# Changing a minibinder against a bacterial DUF5655 domain-containing protein

Target sequence: MENFISPEHISTKWIENLALEELNMEESGIISFNNHLNPAFLLEESSIDFMNQLRDRFEIYVSRFNEYRGVQNGGIKIFKISNTVNDFMLFRNSLRLIFARKAHDLITIGFLANGKDLFSARLSHEEDHGAPSLHEIRAHVGPFNKITWRFAGEIVDVDALVRHYLTEFIKNSAR

Starting binder sequence: SMTRFTKEDFVDLLDFLLDNGEMTEEEYEEFMKLLKEDKPENGFVSEELHDKLADFMKKIIKNF

A model of the two together, with the target as the first chain:
């Protein structure tokens, strides 16, 4: 059976929630199910989880960078901006790298420096292409509401994305 | 979590925001006062104080 997945690797939260909703209806006498197949509901949950995945991966690499640099001051710090949609930033010296969940299907990535417009414009690789290009991760909803997170239409490799932005952040925040 | 801030981390971020012109001296002094009155949790700033600075940061990134 090529498609076996062991039970410990399968999230059962969706079916547990349905069971709890059914129990609540039995106790209250009111029939009320949440719309569990609504793409908007699934996208909200997925975007929050993906932001956590990104931040957790940055924390691993940043912790190793700081450890090997042996910094007491001037290390890279990660600040959690939102407890709801999990916006976060890296900062060191005069540079910030910000990941923001703008919508349930949209995550934006930006470099901000002293006087936002100056460094954000100079750090944007896309300014050389004649039109502004956004550093964005967008969700795609496929058959059966399968959600994939994509950069420039391609499914994100989280380690490759983190390596790219963290390398640029380190190079441009070194002083 | 691994994102918990010490008092030093908090001051570093405030200094950064002031130097970048994104925080006024009045706002900076308000946060410094809150930090002095804060009751640290295991050597970290309280979650309450962390969240107040996070709310300030949300205003900045909404215009980003």
């Amino acid at each position: 059976m090529e498609n076996f997945i062991s039970p410990e690797h399968i999230s059962t939260k969706w079916i547990e929630n349905l069971a709890l909703e059914e129990l609540n209806m039995e106790e209250s006498g009111i029939i009320s199910f949440n719309n569990h197949l609504n793409p908007a509901f699934l996208l909200e949950e997925s975007s929050i989880d993906f932001m956590n995945q990104l931040r957790d991966r940055f924390e691993i690499y940043v912790s190793r960078f700081n450890e090997y640099r042996g910094v007491q001051n001037g290390g890279i710090k990660i600040f959690k901006i939102s407890n709801t949609v999990n916006d976060f930033m890296l900062f060191r010296n005069s540079l910030r790298l910000i990941f923001a969940r703008k919508a349930h299907d949209l995550i934006t990535i930006g470099f901000l420096a002293n006087g936002k417009d100056l460094f954000s414009a100079r750090l944007s690789h896309e300014e050389d292409h004649g039109a502004p290009s956004l550093h964005e991760i967008r969700a795609h909803v496929g058959p059966f509401n399968k959600i994939t997170w994509r950069f420039a239409g391609e499914i994100v490799d989280v380690d490759a994305l983190v390596r790219h932005y963290l390398t640029e952040f380190i190079k441009n925040s070194a002083r | 979590s691994m994102t918990r801030f010490t008092k030093e981390d908090f001051v570093d971020l405030l200094d950064f925001l002031l130097d970048n012109g994104e925080m006024t001296e009045e706002e900076y002094e308000e946060f410094m006062k809150l930090l002095k009155e804060d009751k640290p949790e295991n050597g970290f700033v309280s979650e309450e104080l962390h969240d107040k600075l996070a709310d300030f940061m949300k205003k900045i990134i909404k215009n980003f």

The site on this DUF5655 protein lies mostly on β-strands, where F79, I81, M89, F91 and I98 form a hydrophobic surface bordered by positively charged K77 and R96. The binder covers it with helices 1 and 3. Residue numbers above 64 belong to the target, and lower ones belong to the binder unless stated otherwise.

Every structure and binding outcome here is computed, and nothing is measured. Each design is compared with the parent, the best design so far.

## 1. A54L

A54, in helix 3, rests against the target's F79 and I81. With leucine the design ranks worse and cannot be placed confidently on the target. The space probably suits only a small side chain.

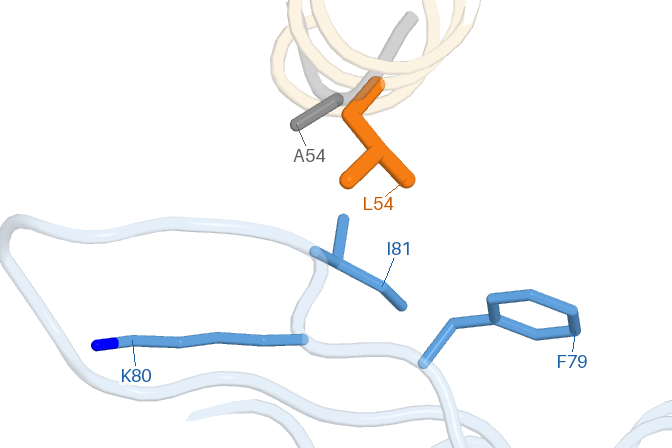
A54L beside target F79, K80 and I81, with the old side chain gray, the new one orange and target residues blue. Throughout, dashed lines are the polar contacts of just the one model drawn; the text counts only contacts that most of the models share.

## 2. D9S, L13K, I60M

In helix 1, D9 forms a salt bridge with K77, and L13 contacts F79, M89 and F91. I60, in helix 3, grazes R96. Computed binding goes down sharply, leaving no reliable pose. A charged lysine on the hydrophobic surface is a plausible cause, but the changes are not tested separately.

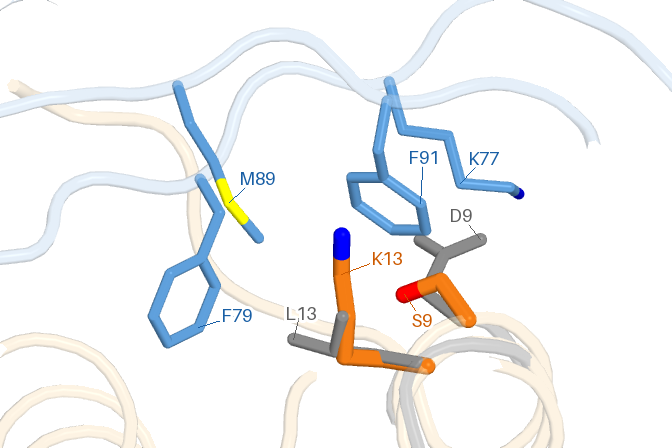
L13K and D9S laid onto the parent's pose, with target K77, F79, M89 and F91.

## 3. D12E

D12, in helix 1, also makes a salt bridge to K77. The change is predicted to be beneficial, and this design becomes the parent. E12 now reaches F91, suggesting that the extra methylene adds packing while keeping a negative charge near K77.

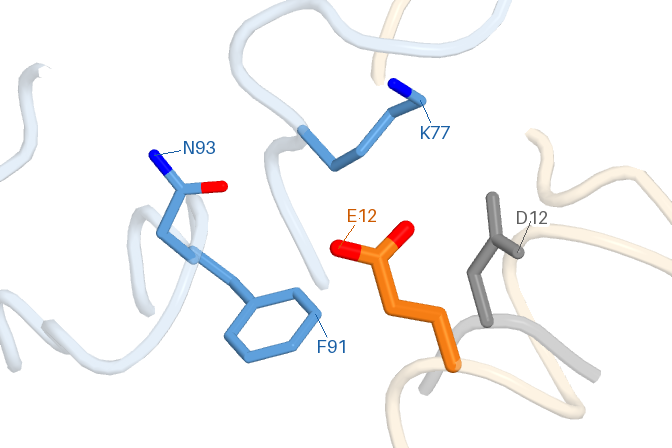
D12E with target K77, F91 and N93.

## 4. L13V, L17Q, M57V

L13 lies against F79, M89 and F91, L17 brushes R96 from helix 1, and M57 meets F79, I81 and M89 from helix 3. The design ranks worse. V13 retains only F91, V57 loses I81, and Q17 stays marginal. The shorter valines may cover the hydrophobic surface less fully.

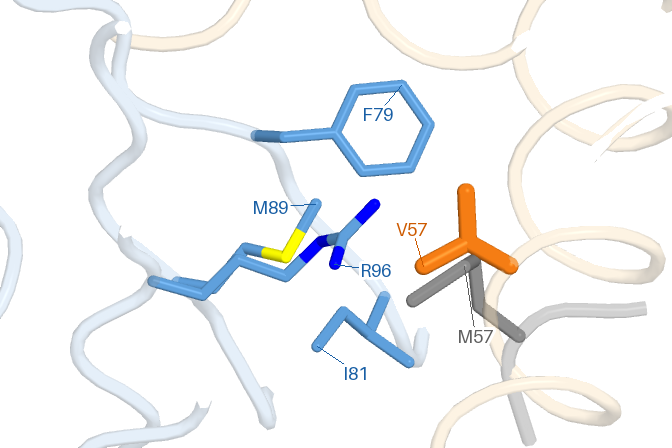
M57V with target F79, I81, M89 and R96.

## 5. E22Y, H50Y, L53E

Loop residue E22 forms a salt bridge with R96. In helix 3, H50 and L53 both touch F79, and H50 hydrogen-bonds to the K80 backbone. The combination is predicted to be strongly deleterious, and its placement is uncertain. Losing the salt bridge, enlarging residue 50 and putting a charge beside F79 could each contribute.

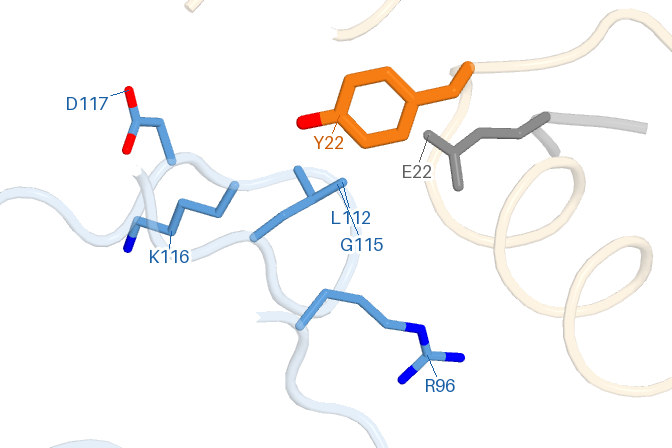
E22Y with target R96, L112, G115, K116 and D117.

## 6. A54V

The parent's A54 still sits against F79 and I81. With valine, computed binding goes down steeply, and no dependable pose emerges. As with leucine, crowding is the likely problem, and valine is also a poorer helix former than alanine.

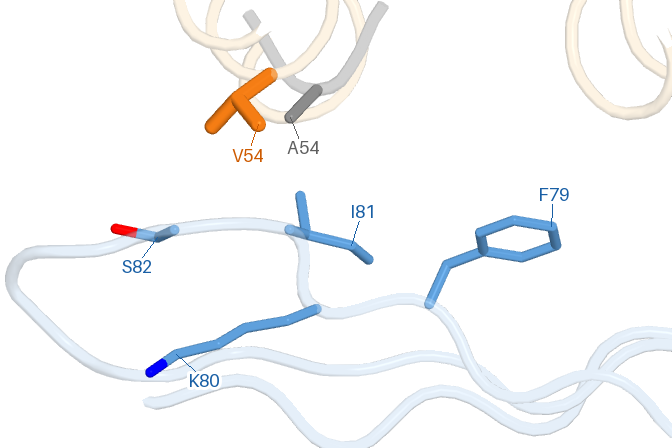
A54V with target F79, K80, I81 and S82.

## 7. H50D

H50 combines contact with F79 and a hydrogen bond to the K80 backbone. The aspartate design ranks far worse. Its contacts cannot be read with confidence, but a short carboxylate is probably a poor substitute for a ring that can both pack and donate a hydrogen bond.

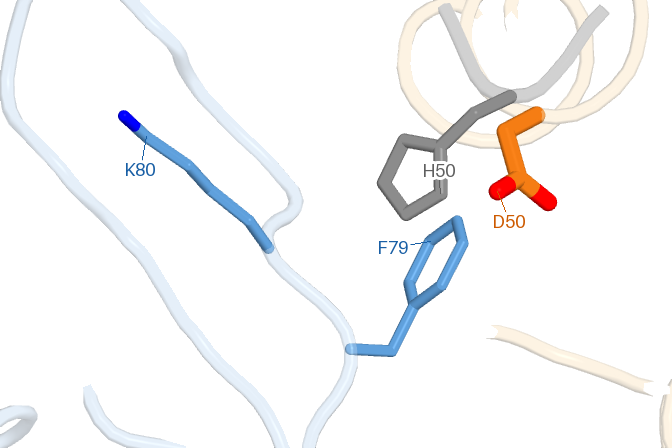
H50D with target F79 and K80.

## 8. L13F

L13 sits among F79, M89 and F91. Phenylalanine is predicted to be deleterious. F13 keeps M89 and F91 but loses F79, as valine does in design 4, so shape seems to matter here as well as hydrophobicity.

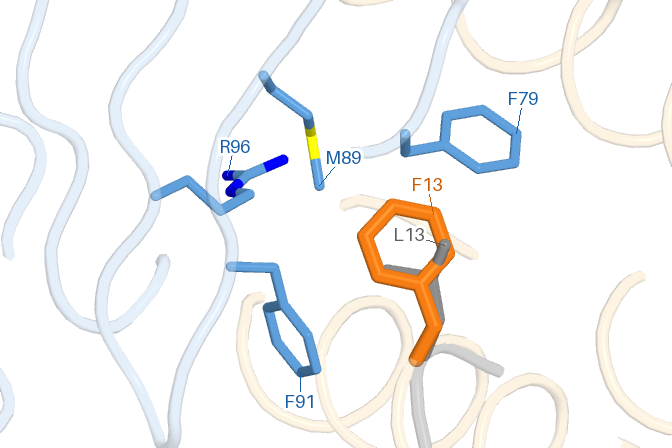
L13F with target F79, M89, F91 and R96.

## 9. F16Q

F16, in helix 1, leans on F91, S94 and R96. Computed binding goes up, and Q16 joins E12 in the parent. The glutamine only skims F91 through S94 and R96, while binder N20 and E22 gain contact with G115, and F64 with L118. Removing a rigid ring may let the binder settle differently against this polar edge.

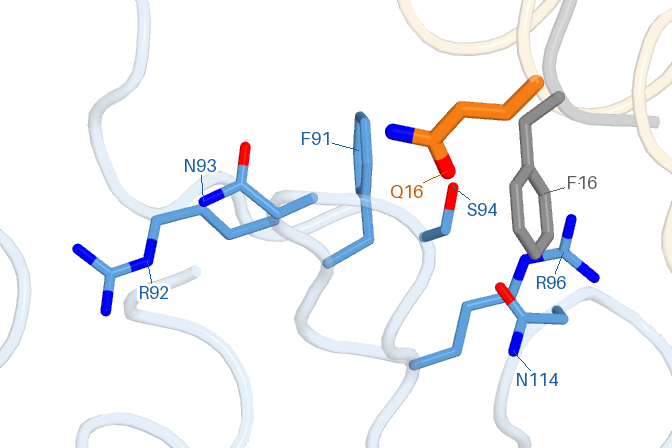
F16Q with target F91, R92, N93, S94, R96 and N114.

## 10. H50Y

This time H50, which contacts F79 and the K80 backbone, becomes tyrosine without other changes. The design ranks far worse. Y50 preserves both interactions, so its own contacts do not explain the drop. Binder D51 loses its hydrogen bond to N83, among other shifts, perhaps because the larger ring displaces helix 3.

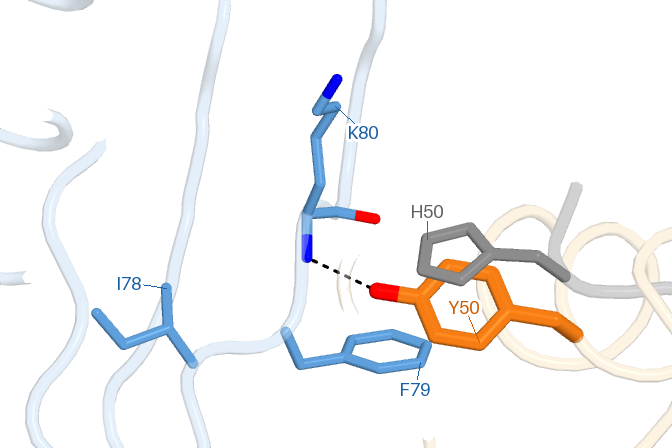
H50Y with target I78, F79 and K80.

## 11. I61Y

I61, late in helix 3, contacts I81, D87 and I98. The change is predicted to be highly deleterious. Y61 keeps I98, reaches L112 and hydrogen-bonds to R96, but leaves I81 and D87, and the D51 bond to N83 disappears. The new contacts apparently cannot replace the fit of isoleucine.

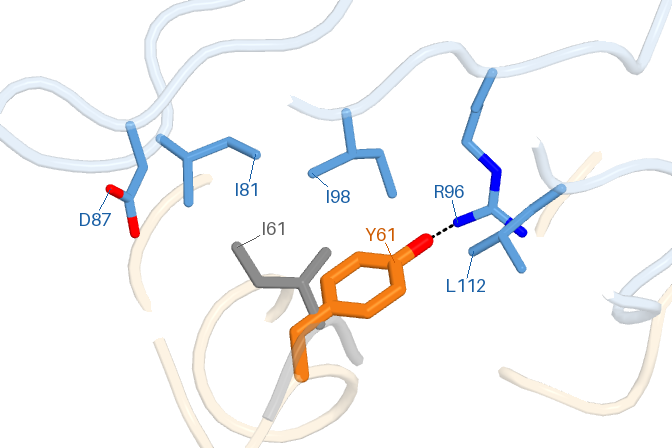
I61Y with target I81, D87, R96, I98 and L112.

## 12. F5Y, E8Q, D9E

F5, in the N-terminal loop, touches F79 and F91. In helix 1, E8 grazes N73 and D9 lies against K77. Computed binding goes down a long way. Y5 keeps F79 and hydrogen-bonds to the I78 backbone but loses F91, Q8 has no consistent partner, and E9 only brushes K77. Looser contact around F91 and K77 may be responsible, though no single change can be blamed.

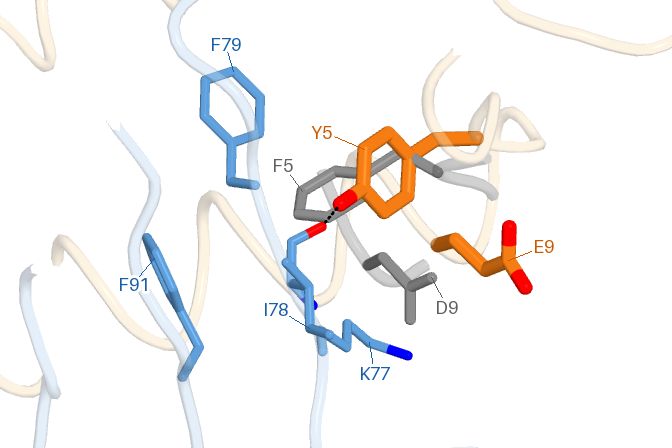
F5Y and D9E with target K77, I78, F79 and F91.

## 13. K58R

K58, in helix 3, lies along I81 and S82. Arginine ranks worse. R58 has the same partners, leaving the cause unclear. Nearby, the backbone hydrogen bond to K102 moves from binder K62 to I61, and F64 loses L134.

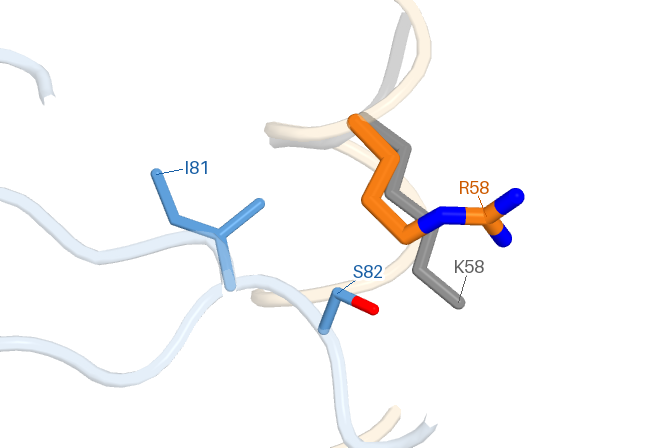
K58R with target I81 and S82.

## 14. H50W

Tryptophan replaces the histidine that touches F79 and bonds to the K80 backbone. It is predicted to be strongly deleterious. W50 keeps F79 but loses the hydrogen bond, and binder E12 loses its salt bridge to K77. Together with aspartate and tyrosine, this suggests that the position depends on histidine's particular size and polarity.

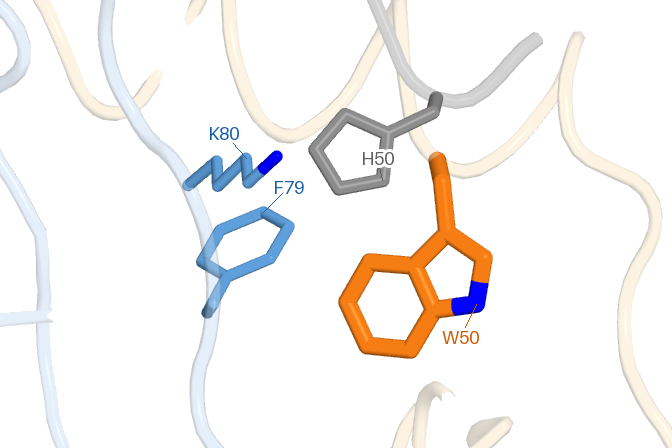
H50W with target F79 and K80.

## 15. F5L, Q16M, F64L

F5 contacts F79 and F91, and Q16 skims F91 through S94 and R96. C-terminal F64 touches I98, G110, L112, L118 and L134, and its backbone bonds to K102. The design ranks better, and all three changes pass into the parent.

L5 adds K77 to its partners, M16 settles against F91, S94 and R96, and L64 retains only L112. Aliphatic side chains may fit these margins more easily than rings, although the gain cannot be assigned to any one change.

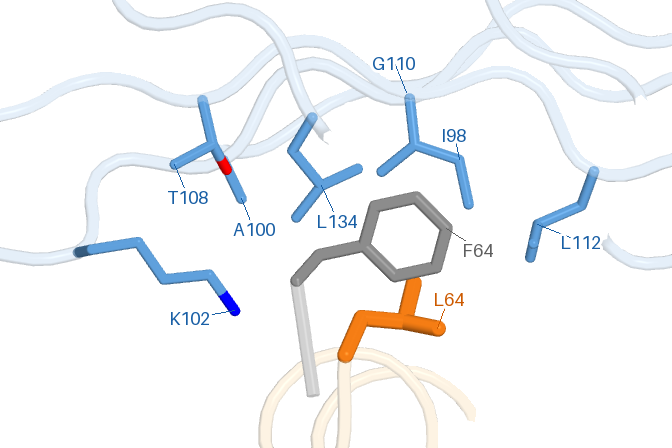
F64L with target I98, A100, K102, T108, G110, L112 and L134.

## 16. N20D

N20, in helix 1, rests against N114. The change is predicted to be about neutral, so the parent keeps asparagine. D20 retains N114 and adds a salt bridge to R96, contact with G115 and a hydrogen bond to its backbone. The cost of desolvating a new charge may offset these gains.

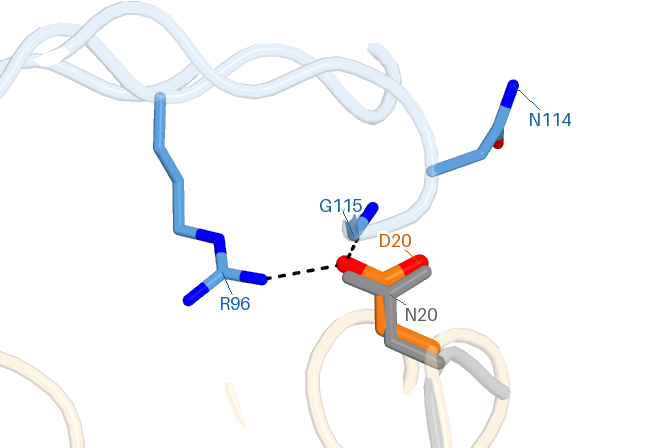
N20D with target R96, N114 and G115.

## The best design and what the target wants

Design 15 is the best overall. It carries F5L, D12E, F16M and F64L, and its computed binding is far better than that of the starting binder.

Final sequence: SMTRLTKEDFVELLDMLLDNGEMTEEEYEEFMKLLKEDKPENGFVSEELHDKLADFMKKIIKNL

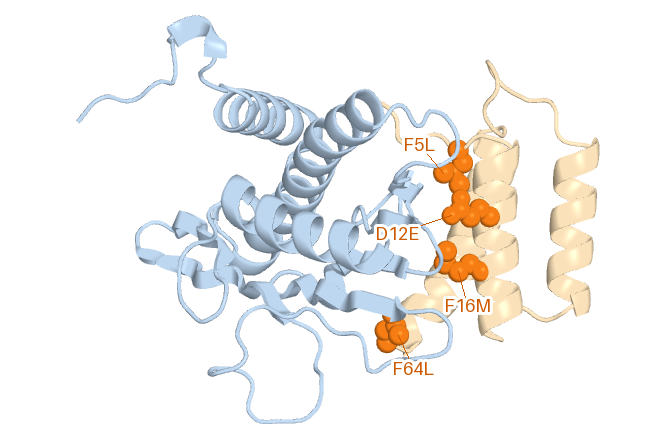
The final complex, with the target pale blue, the binder pale orange and side chains that differ from the start as orange spheres.

The predictions favor a closely fitted hydrophobic center over the target's F79, I81, M89, F91 and I98. Single changes support leucine at binder position 13, histidine at 50, small alanine at 54 and isoleucine at 61, with lysine preferred to arginine at 58. L53 and M57 complete this surface, though they are changed only in combinations.

Around the center, the predictions favor glutamate at 12, reaching both K77 and F91, and a flexible side chain over phenylalanine at 16. Leucines at 5 and 64 are supported only together with M16. The best design also keeps acidic D9 and E22 beside K77 and R96.

The computed outcomes argue against enlarging residue 54, replacing H50 or putting aromatic rings at 13 and 61. Less directly, they disfavor charged or shortened side chains in the hydrophobic center. An added hydrogen bond or salt bridge does not by itself ensure better predicted binding.